# Shaping a minibinder for a Roadblock/LAMTOR2 domain

The starting design is a helical minibinder of 76 residues that rests mainly its second, fourth and fifth helices against the target, a Roadblock/LAMTOR2 domain-containing protein. Every structure and binding outcome here is a computed prediction, not a measurement.

Target sequence: MTMLSKPERLKSILQNLRISLPELRGAMVATTDGLPIAQAFSDNTDANRVAAMAATALGLGKRINDTLGTGSLNEMSVSGMDGQVFIYSVGAKGVLAVVAPAGTNLGLLHMEARDAAQAVASVL

Starting design: SMTAKELFKKYPDMFLDAMLDVDPDDDEDVEKFEKKYGKENLELAFKIKKEYKNMDPEDKEELSEIMDEYFEKQNQ

Predicted starting complex, target first:
């Protein structure tokens, strides 16, 4: 009996996300410790550095919400001149990061990324 | 003592479960993990998380390559 591992199931979810949003630089699932579990990037992305930074950012976002009384962290984003990074809390110990270039349709991105985050959470 | 890379090679599936299921500082996670997997596996999980935290960036990159190869081979 052959079953796909969690990393391979997660990689399939990320690949489907890239099919739905072909302009993406990529996406990644990591633990809150910063361990990359699955990724789907166009090229040259340092997965360990992205995972570590995404996990740290998510932790800070949780702390901000706790301090200001705005509830459980849902998602956060970092906007630059040439693109955006969206970071989602997935499951108890997971992080989904999605990297998009400037000009990405944000409504569609959020719809597809939230669907992917739900699918990731169900695997974790 | 065993490095995180050596721990992954020896206990690849427990390594992943440890990283996903337990926060050593959260008593509820620890209790759930111990109840599900036993004290020996809880101690292994703590060792795994500690050794991962101690890795420098080059070692973490190598671990990622080892993990990728391992899980890709499982699907062949």
């Amino acid at each position: 009996m052959t079953m796909l591992s969690k990393p391979e199931r997660l990689k399939s979810i990320l690949q489907n996300l890239r099919i739905s949003l072909p302009e993406l630089r990529g996406a990644m699932v990591a633990t809150t410790d910063g361990l990359p579990i699955a990724q789907a990037f166009s090229d040259n992305t340092d997965a360990n550095r992205v995972a570590a930074m995404a996990a740290t950012a998510l932790g800070l976002g949780k702390r901000i919400n706790d301090t200001l009384g705005t509830g459980s962290l849902n998602e956060m984003s970092v906007s630059g001149m040439d693109g955006q990074v969206f970071i989602y809390s997935v499951g108890a110990k997971g992080v989904l990061a999605v990297v998009a270039p400037a000009g990405t349709n944000l409504g569609l991105l959020h719809m597809e990324a939230r669907d992917a985050a739900q699918a990731v959470a169900s695997v974790l | 003592s065993m490095t995180a890379k050596e721990l992954f090679k020896k206990y690849p599936d427990m390594f992943l479960d440890a990283m996903l299921d337990v926060d050593p500082d959260d008593d509820e996670d620890v209790e759930k993990f111990e109840k599900k997997y036993g004290k020996e596996n809880l101690e292994l999980a703590f060792k795994i998380k500690k050794e991962y935290k101690n890795m420098d960036p080059e070692d973490k990159e190598e671990l990622s390559e080892i993990m990728d190869e391992y899980f890709e081979k499982q699907n062949q």

The binder's Met19, Tyr52 and Met67 gather around Leu35 in a target loop. Its Leu16 and Leu20 cover the target's strand residue Ile37, while its Phe71 and Asn75 lie along the target's N-terminal segment. The binder's Asp29 and Lys49 form salt bridges with target Lys93 and Asp33, respectively, and its Ser64 and the backbone of Lys60 hydrogen-bond to target Asn48.

Each round changes the best binder so far, called the incumbent, and is judged against it.

## Round 1: Tyr52Phe

What happens when Tyr52 in helix 4 loses its hydroxyl?

Result: Predicted affinity is about the same, so the starting design stays. Phenylalanine gives up the hydrogen bonds to the backbone of target Gly34 and Leu35 but still lies against both residues and Asp33. Ring packing appears sufficient here.

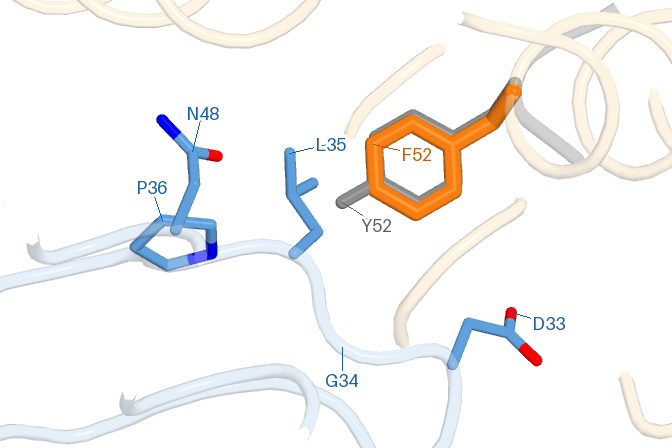
Tyr52Phe, with the old side chain gray, the new one orange, and target residues including Asp33, Gly34 and Leu35 blue. Only one of the repeated predictions is pictured each time, with dashes for its possible hydrogen bonds; the text follows the consensus of the predictions, so the two can differ.

## Round 2: Leu20Arg and Asn75Gln

How does the design fare with arginine in helix 2 and a longer amide in helix 5?

Result: Predicted affinity falls sharply, and both changes are dropped. Leu20 had touched target Thr31, Ile37 and Leu124, and Asn75 had hydrogen-bonded to target Glu8. The variant cannot be placed reliably. A charge on that largely nonpolar patch is a plausible cause, though the changes are not tested separately.

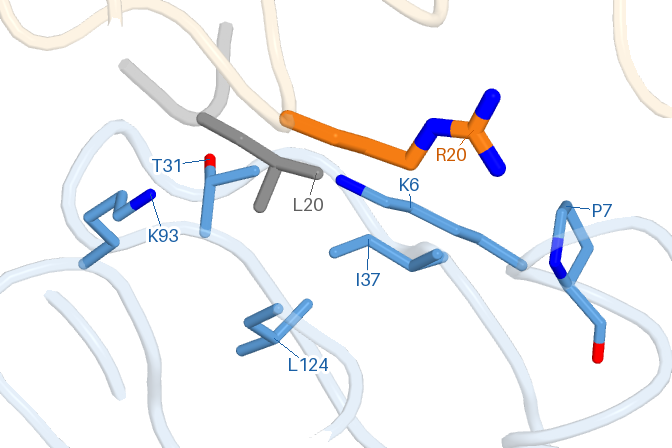
Leu20Arg with target Thr31, Ile37 and Leu124.

## Round 3: Met67Trp and Asn75Asp

What do a large aromatic ring and a carboxylate do in helix 5?

Result: The pair is predicted to improve binding, and both join the incumbent. Where methionine reached only target Leu35, tryptophan also spans Pro7 and Ile37, a nonpolar surface suited to its broad ring. Asp75 trades the hydrogen bond with target Glu8 for bonds to the side chain and backbone of Ser5, despite sitting near Glu8's like charge. The binder's Leu20 loses touch with target Thr31. Either change could account for the gain.

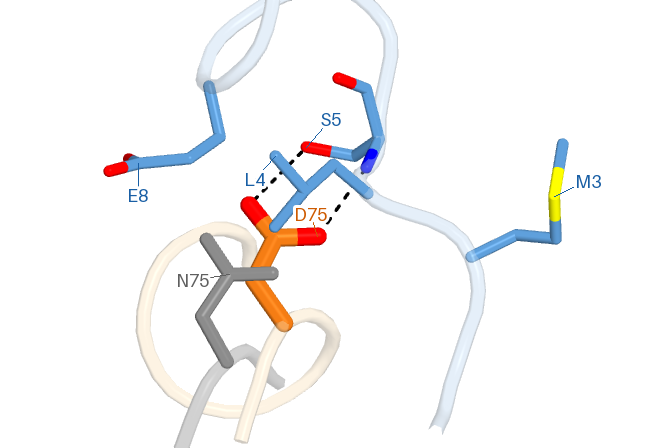
Asn75Asp with target Leu4, Ser5 and Glu8.

## Round 4: Asp23Tyr and Lys60Ile

What if two charged residues, in a loop and in helix 5, become more hydrophobic?

Result: Predicted affinity is far lower, and neither change is kept. Asp23 had only grazed target Lys93, while the backbone of Lys60 had hydrogen-bonded to target Asn48. No dependable bound arrangement emerges, and these modest contacts do not explain so large a loss.

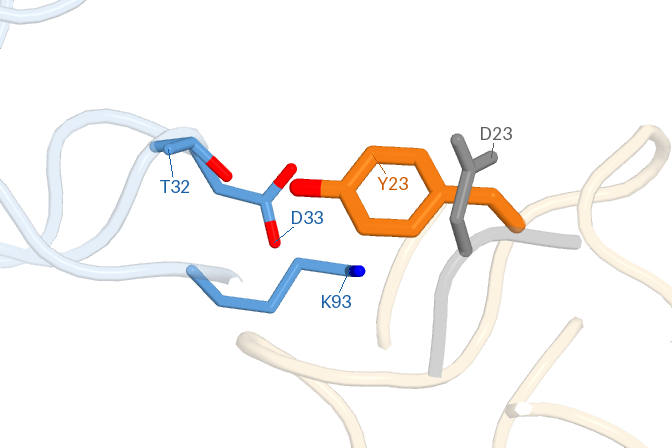
Asp23Tyr, with the variant laid onto the earlier design's pose, beside target Thr32, Asp33 and Lys93.

## Round 5: Phe71Tyr

What comes of adding a hydroxyl to Phe71 in helix 5?

Result: Predicted affinity rises, and Tyr71 is carried forward. Both rings rest against target Ser5 and Pro7. A hydroxyl may suit this partly polar spot, but no new hydrogen bond appears to explain the gain.

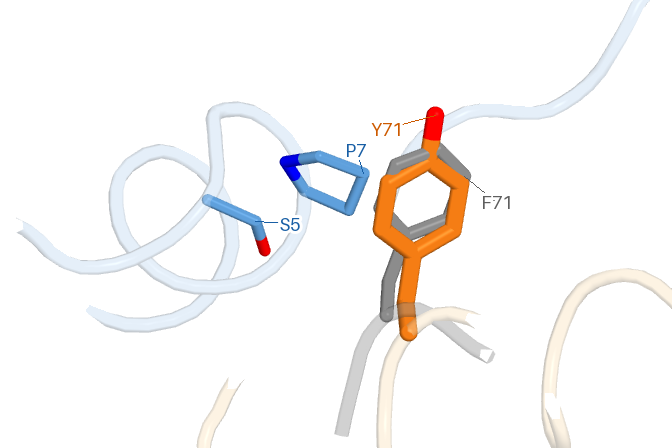
Phe71Tyr with target Ser5 and Pro7.

## Round 6: Tyr52Phe

With Trp67, Tyr71 and Asp75 in place, how does phenylalanine do at position 52?

Result: The change is predicted to impair binding severely, so tyrosine stays. The incumbent's Tyr52 lies on the target loop and hydrogen-bonds to its backbone at Gly34 and Leu35, whereas the variant has no trustworthy placement. Losing those bonds was tolerated in round 1, so that alone cannot explain the result.

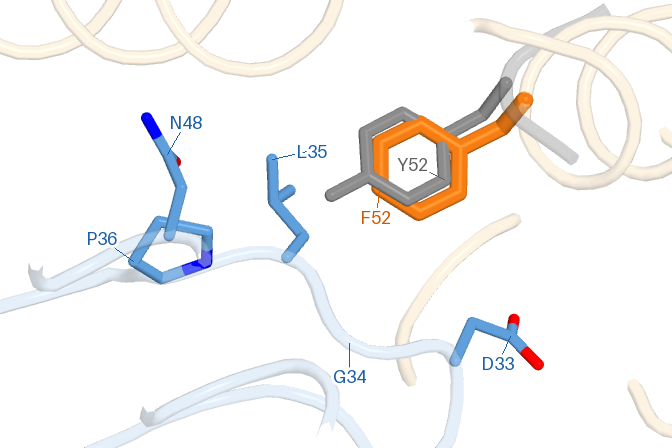
Tyr52Phe beside the target loop from Asp33 to Pro36.

## Round 7: Tyr52Arg

How does a long, positively charged side chain fare at the same position?

Result: Predicted affinity falls steeply, and the incumbent stands. Arginine could in principle pair with target Asp33, but the model finds no convincing complex. A flexible, charged chain is probably a poor substitute for a ring lying against target Gly34 and Leu35.

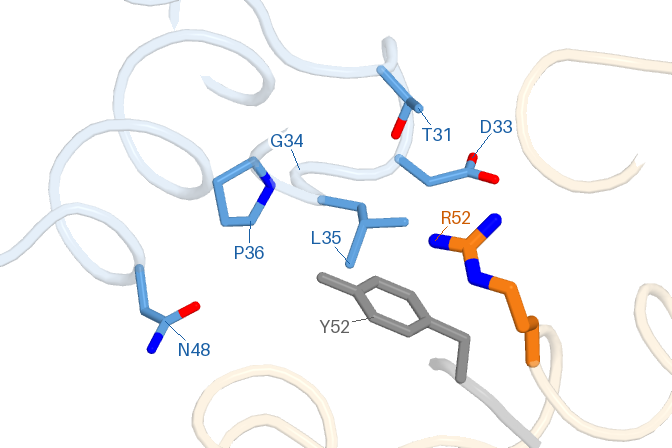
Tyr52Arg with target Asp33, Gly34 and Leu35.

## Round 8: Lys36Glu

What follows from reversing a charge in helix 3?

Result: Predicted affinity is higher, and Glu36 enters the incumbent. Neither side chain makes lasting contact with the target, although the binder's Met19 now reaches target Thr31. The effect may be indirect, through the binder's fold or overall charge, but the contacts do not settle it.

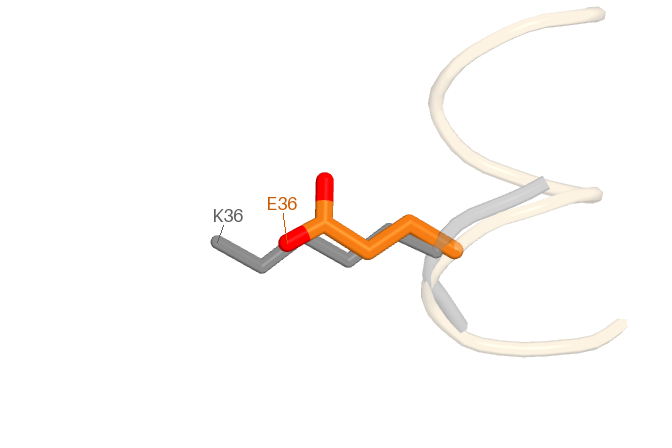
Lys36Glu, with no target residue close enough to draw.

## Round 9: Trp67Met

What if position 67 returns to methionine?

Result: Predicted affinity is lower, so Trp67 remains. Methionine keeps target Leu35 but lets go of Pro7 and Ile37. The binder's Leu16 and Leu20 pick up those residues, apparently without making up the difference, and its Met19 leaves target Thr31. This reversal isolates tryptophan's contribution, which probably comes from its wider nonpolar coverage.

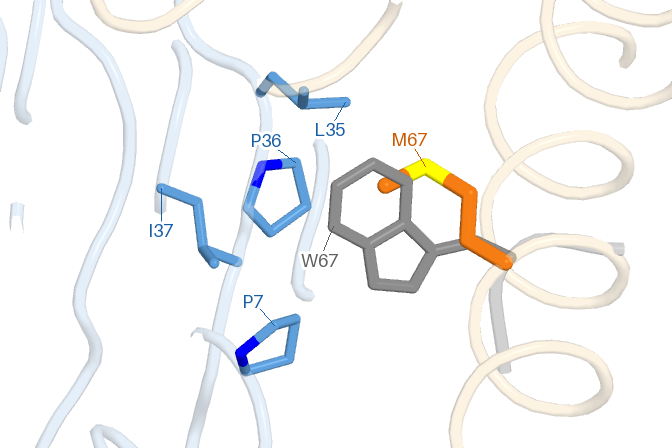
Trp67Met with target Pro7, Leu35 and Ile37.

## Round 10: Leu16Glu

How does helix 2 respond to an acid in place of Leu16?

Result: The change is predicted to impair binding greatly and is discarded. In the incumbent, Leu16 only brushes target Lys6 and Pro7, yet the variant cannot be positioned with confidence. Glutamate may be costly to shield from water beside a nonpolar interface, or leucine may support the binder's own fold.

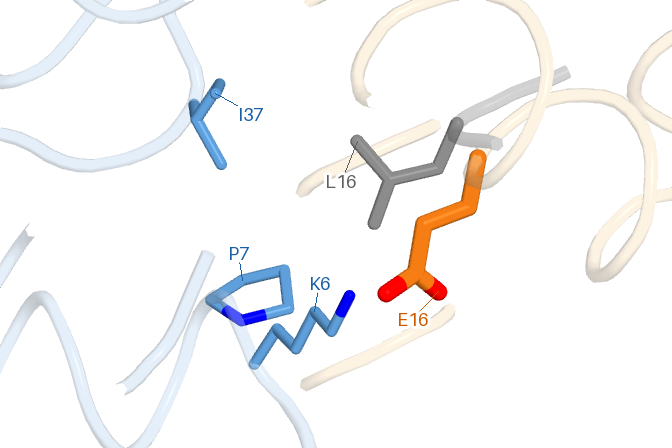
Leu16Glu with target Lys6, Pro7 and Ile37.

## Round 11: Tyr71Phe

What happens when the hydroxyl comes off position 71?

Result: Predicted affinity falls, and Tyr71 is retained. The ring still meets target Ser5 and Pro7. Elsewhere, binder Leu16 gains target Pro7, while Met19 loses target Thr31 and Tyr52 loses target Asp33. The preference agrees with round 5 and might reflect a subtle difference in how the binder sits.

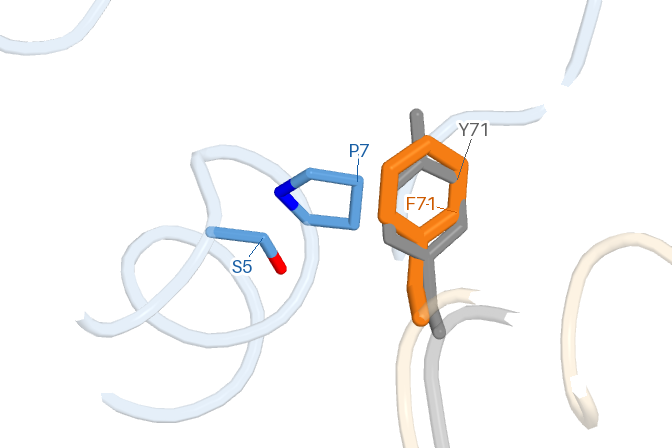
Tyr71Phe with target Ser5 and Pro7.

## Round 12: Glu72Lys

What does swapping an acid for a base do at position 72 in helix 5?

Result: Predicted affinity is essentially unchanged, and Glu72 stays. Neither residue engages the target steadily. Successive residues in a helix point about 100 degrees apart, so the neighbour of an interface residue can have little part in binding.

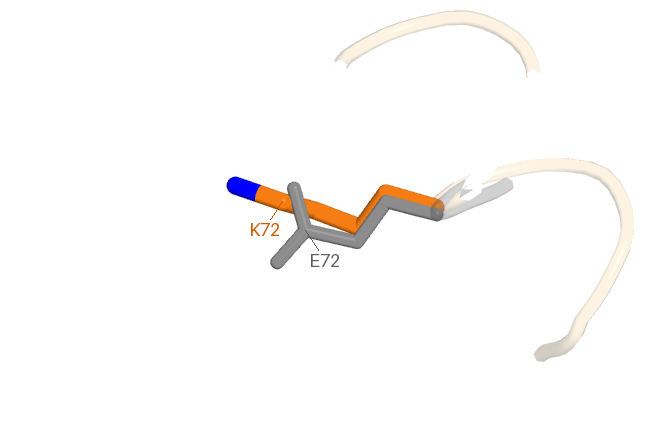
Glu72Lys, with no target residue near enough to show.

## Round 13: Tyr52Phe

Now that the incumbent carries Glu36, what does phenylalanine do at position 52?

Result: Predicted affinity holds about level, leaving the incumbent in place. The ring stays on target Asp33, Gly34 and Leu35 without the backbone hydrogen bonds, and binder Leu16 settles against target Pro7. This echoes round 1 and casts doubt on reading round 6 as a general need for the hydroxyl.

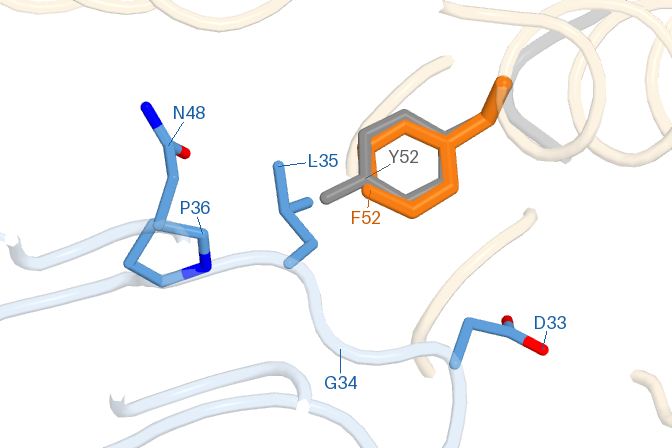
Tyr52Phe with target Asp33, Gly34, Leu35 and Pro36.

## Round 14: Pro57Glu

What if glutamate replaces the proline in helix 5?

Result: There is no clear shift in predicted affinity, and Pro57 is kept. Proline had no stable partner on the target, whereas glutamate forms a salt bridge with target Arg49. Such pairs often yield little at a surface, where water already satisfies both charges, and that may apply here.

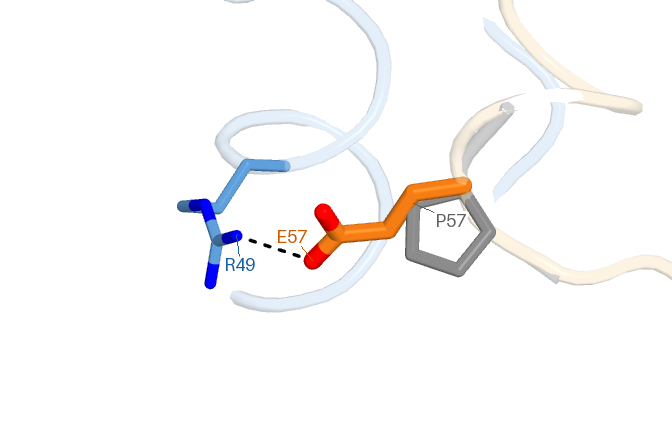
Pro57Glu with target Arg49.

## Round 15: Asp75Arg

How does a charge reversal near the binder's C-terminus play out?

Result: It is predicted to impair binding, so Asp75 stays. Arginine removes the like-charge pairing with target Glu8, lies against that residue and makes a backbone hydrogen bond to it, while binder Leu16 gains target Pro7. However, the contact with target Leu4 and the hydrogen bonds to Ser5 disappear. Aspartate's close fit seems to be worth more than a complementary charge.

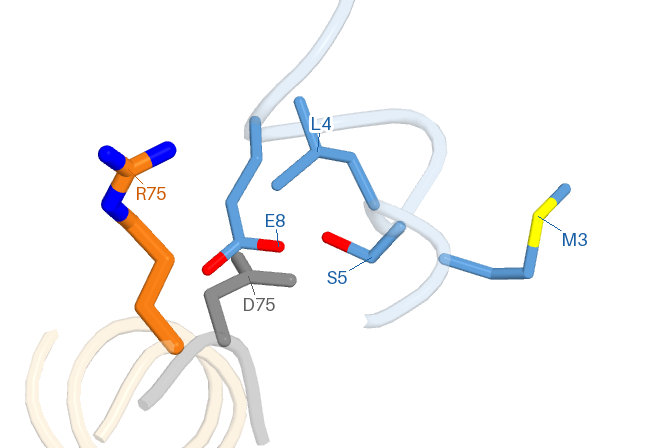
Asp75Arg with target Leu4, Ser5 and Glu8.

## Round 16: Leu20Ile and Tyr52Phe

What comes of combining leucine's isomer at position 20 with phenylalanine at 52?

Result: Predicted affinity is much the same, and neither change is adopted. Isoleucine meets target Leu124 as leucine did, and phenylalanine covers the target loop without hydrogen-bonding to it. Binder Leu16 gains target Pro7, and Met19 loses target Thr31. Preserving size and nonpolar surface probably makes the pair tolerable.

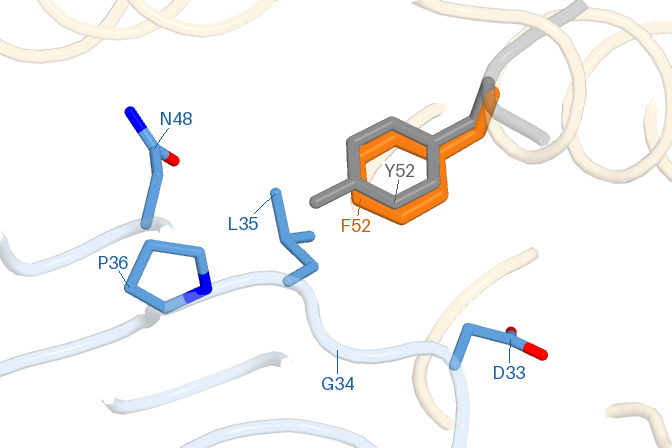
Tyr52Phe alongside target Asp33, Gly34 and Leu35.

## Round 17: Glu61Lys

What is the effect of a positive charge at position 61 in helix 5?

Result: Predicted affinity hardly moves, and the incumbent is unchanged. Both side chains merely skim target Asn48, which is uncharged, so the reversal seems to have little to act on.

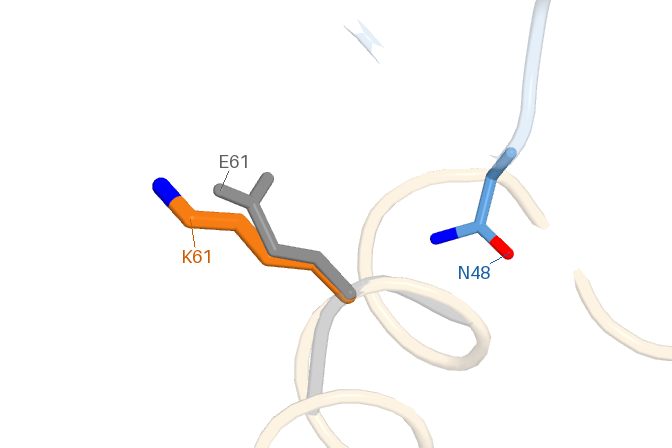
Glu61Lys with target Asn48.

## Round 18: Val22Leu

What does a slightly larger nonpolar residue do in the loop after helix 2?

Result: Predicted affinity stays comparable, and Val22 remains. Leucine, like valine, makes only glancing contact with target Lys93, so the extra carbon appears to add little. Binder Leu16 again gains target Pro7 as Met19 loses target Thr31.

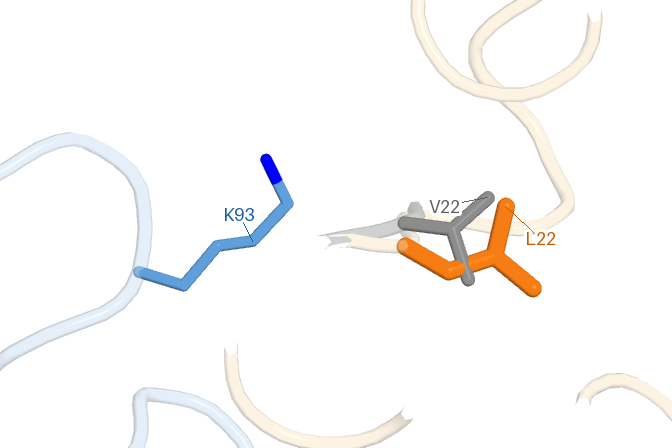
Val22Leu with target Lys93.

## The final design

The best design overall carries Lys36Glu, Met67Trp, Phe71Tyr and Asn75Asp. Its predicted affinity is far higher than the starting design's, and its interface is modelled with confidence.

Final sequence: SMTAKELFKKYPDMFLDAMLDVDPDDDEDVEKFEKEYGKENLELAFKIKKEYKNMDPEDKEELSEIWDEYYEKQDQ

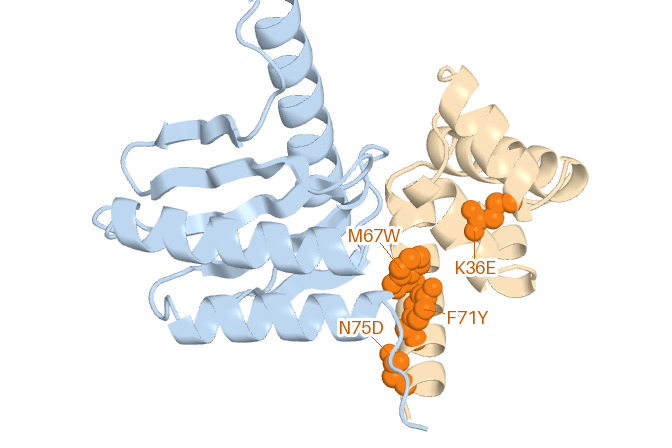
The final complex, with the target pale blue, the binder pale orange, and side chains that differ from the start as orange spheres.

## What this target wants from a binder

The predictions favor broad nonpolar coverage of target Pro7, Leu35 and Ile37, which tryptophan at binder position 67 supplies better than methionine. Binder Met19 and Leu20 extend that coverage to target Thr31 and Leu124. Position 52 suits an aromatic ring against the target loop from Asp33 to Leu35. Tyrosine is the safer choice there, since phenylalanine usually matches it but brings a large predicted loss in one background.

Along the target's N-terminal segment, the predictions favor tyrosine over phenylalanine at binder position 71. At 75 they prefer aspartate, hydrogen-bonded to target Ser5, to arginine, though its advantage over asparagine is not isolated. The binder also retains polar links from Asp29 to target Lys93, from Lys49 to target Asp33, and from Lys60 and Ser64 to target Asn48, none of them tested alone. Away from the interface, binder Glu36 is favored for unclear reasons.

The predictions argue against glutamate at binder position 16 and arginine at 52. Arginine at 20, tyrosine at 23 and isoleucine at 60 are also suspect, although each appears only in a paired change. Charge changes at peripheral positions 57, 61 and 72 bring no clear predicted gain, even when a new salt bridge forms.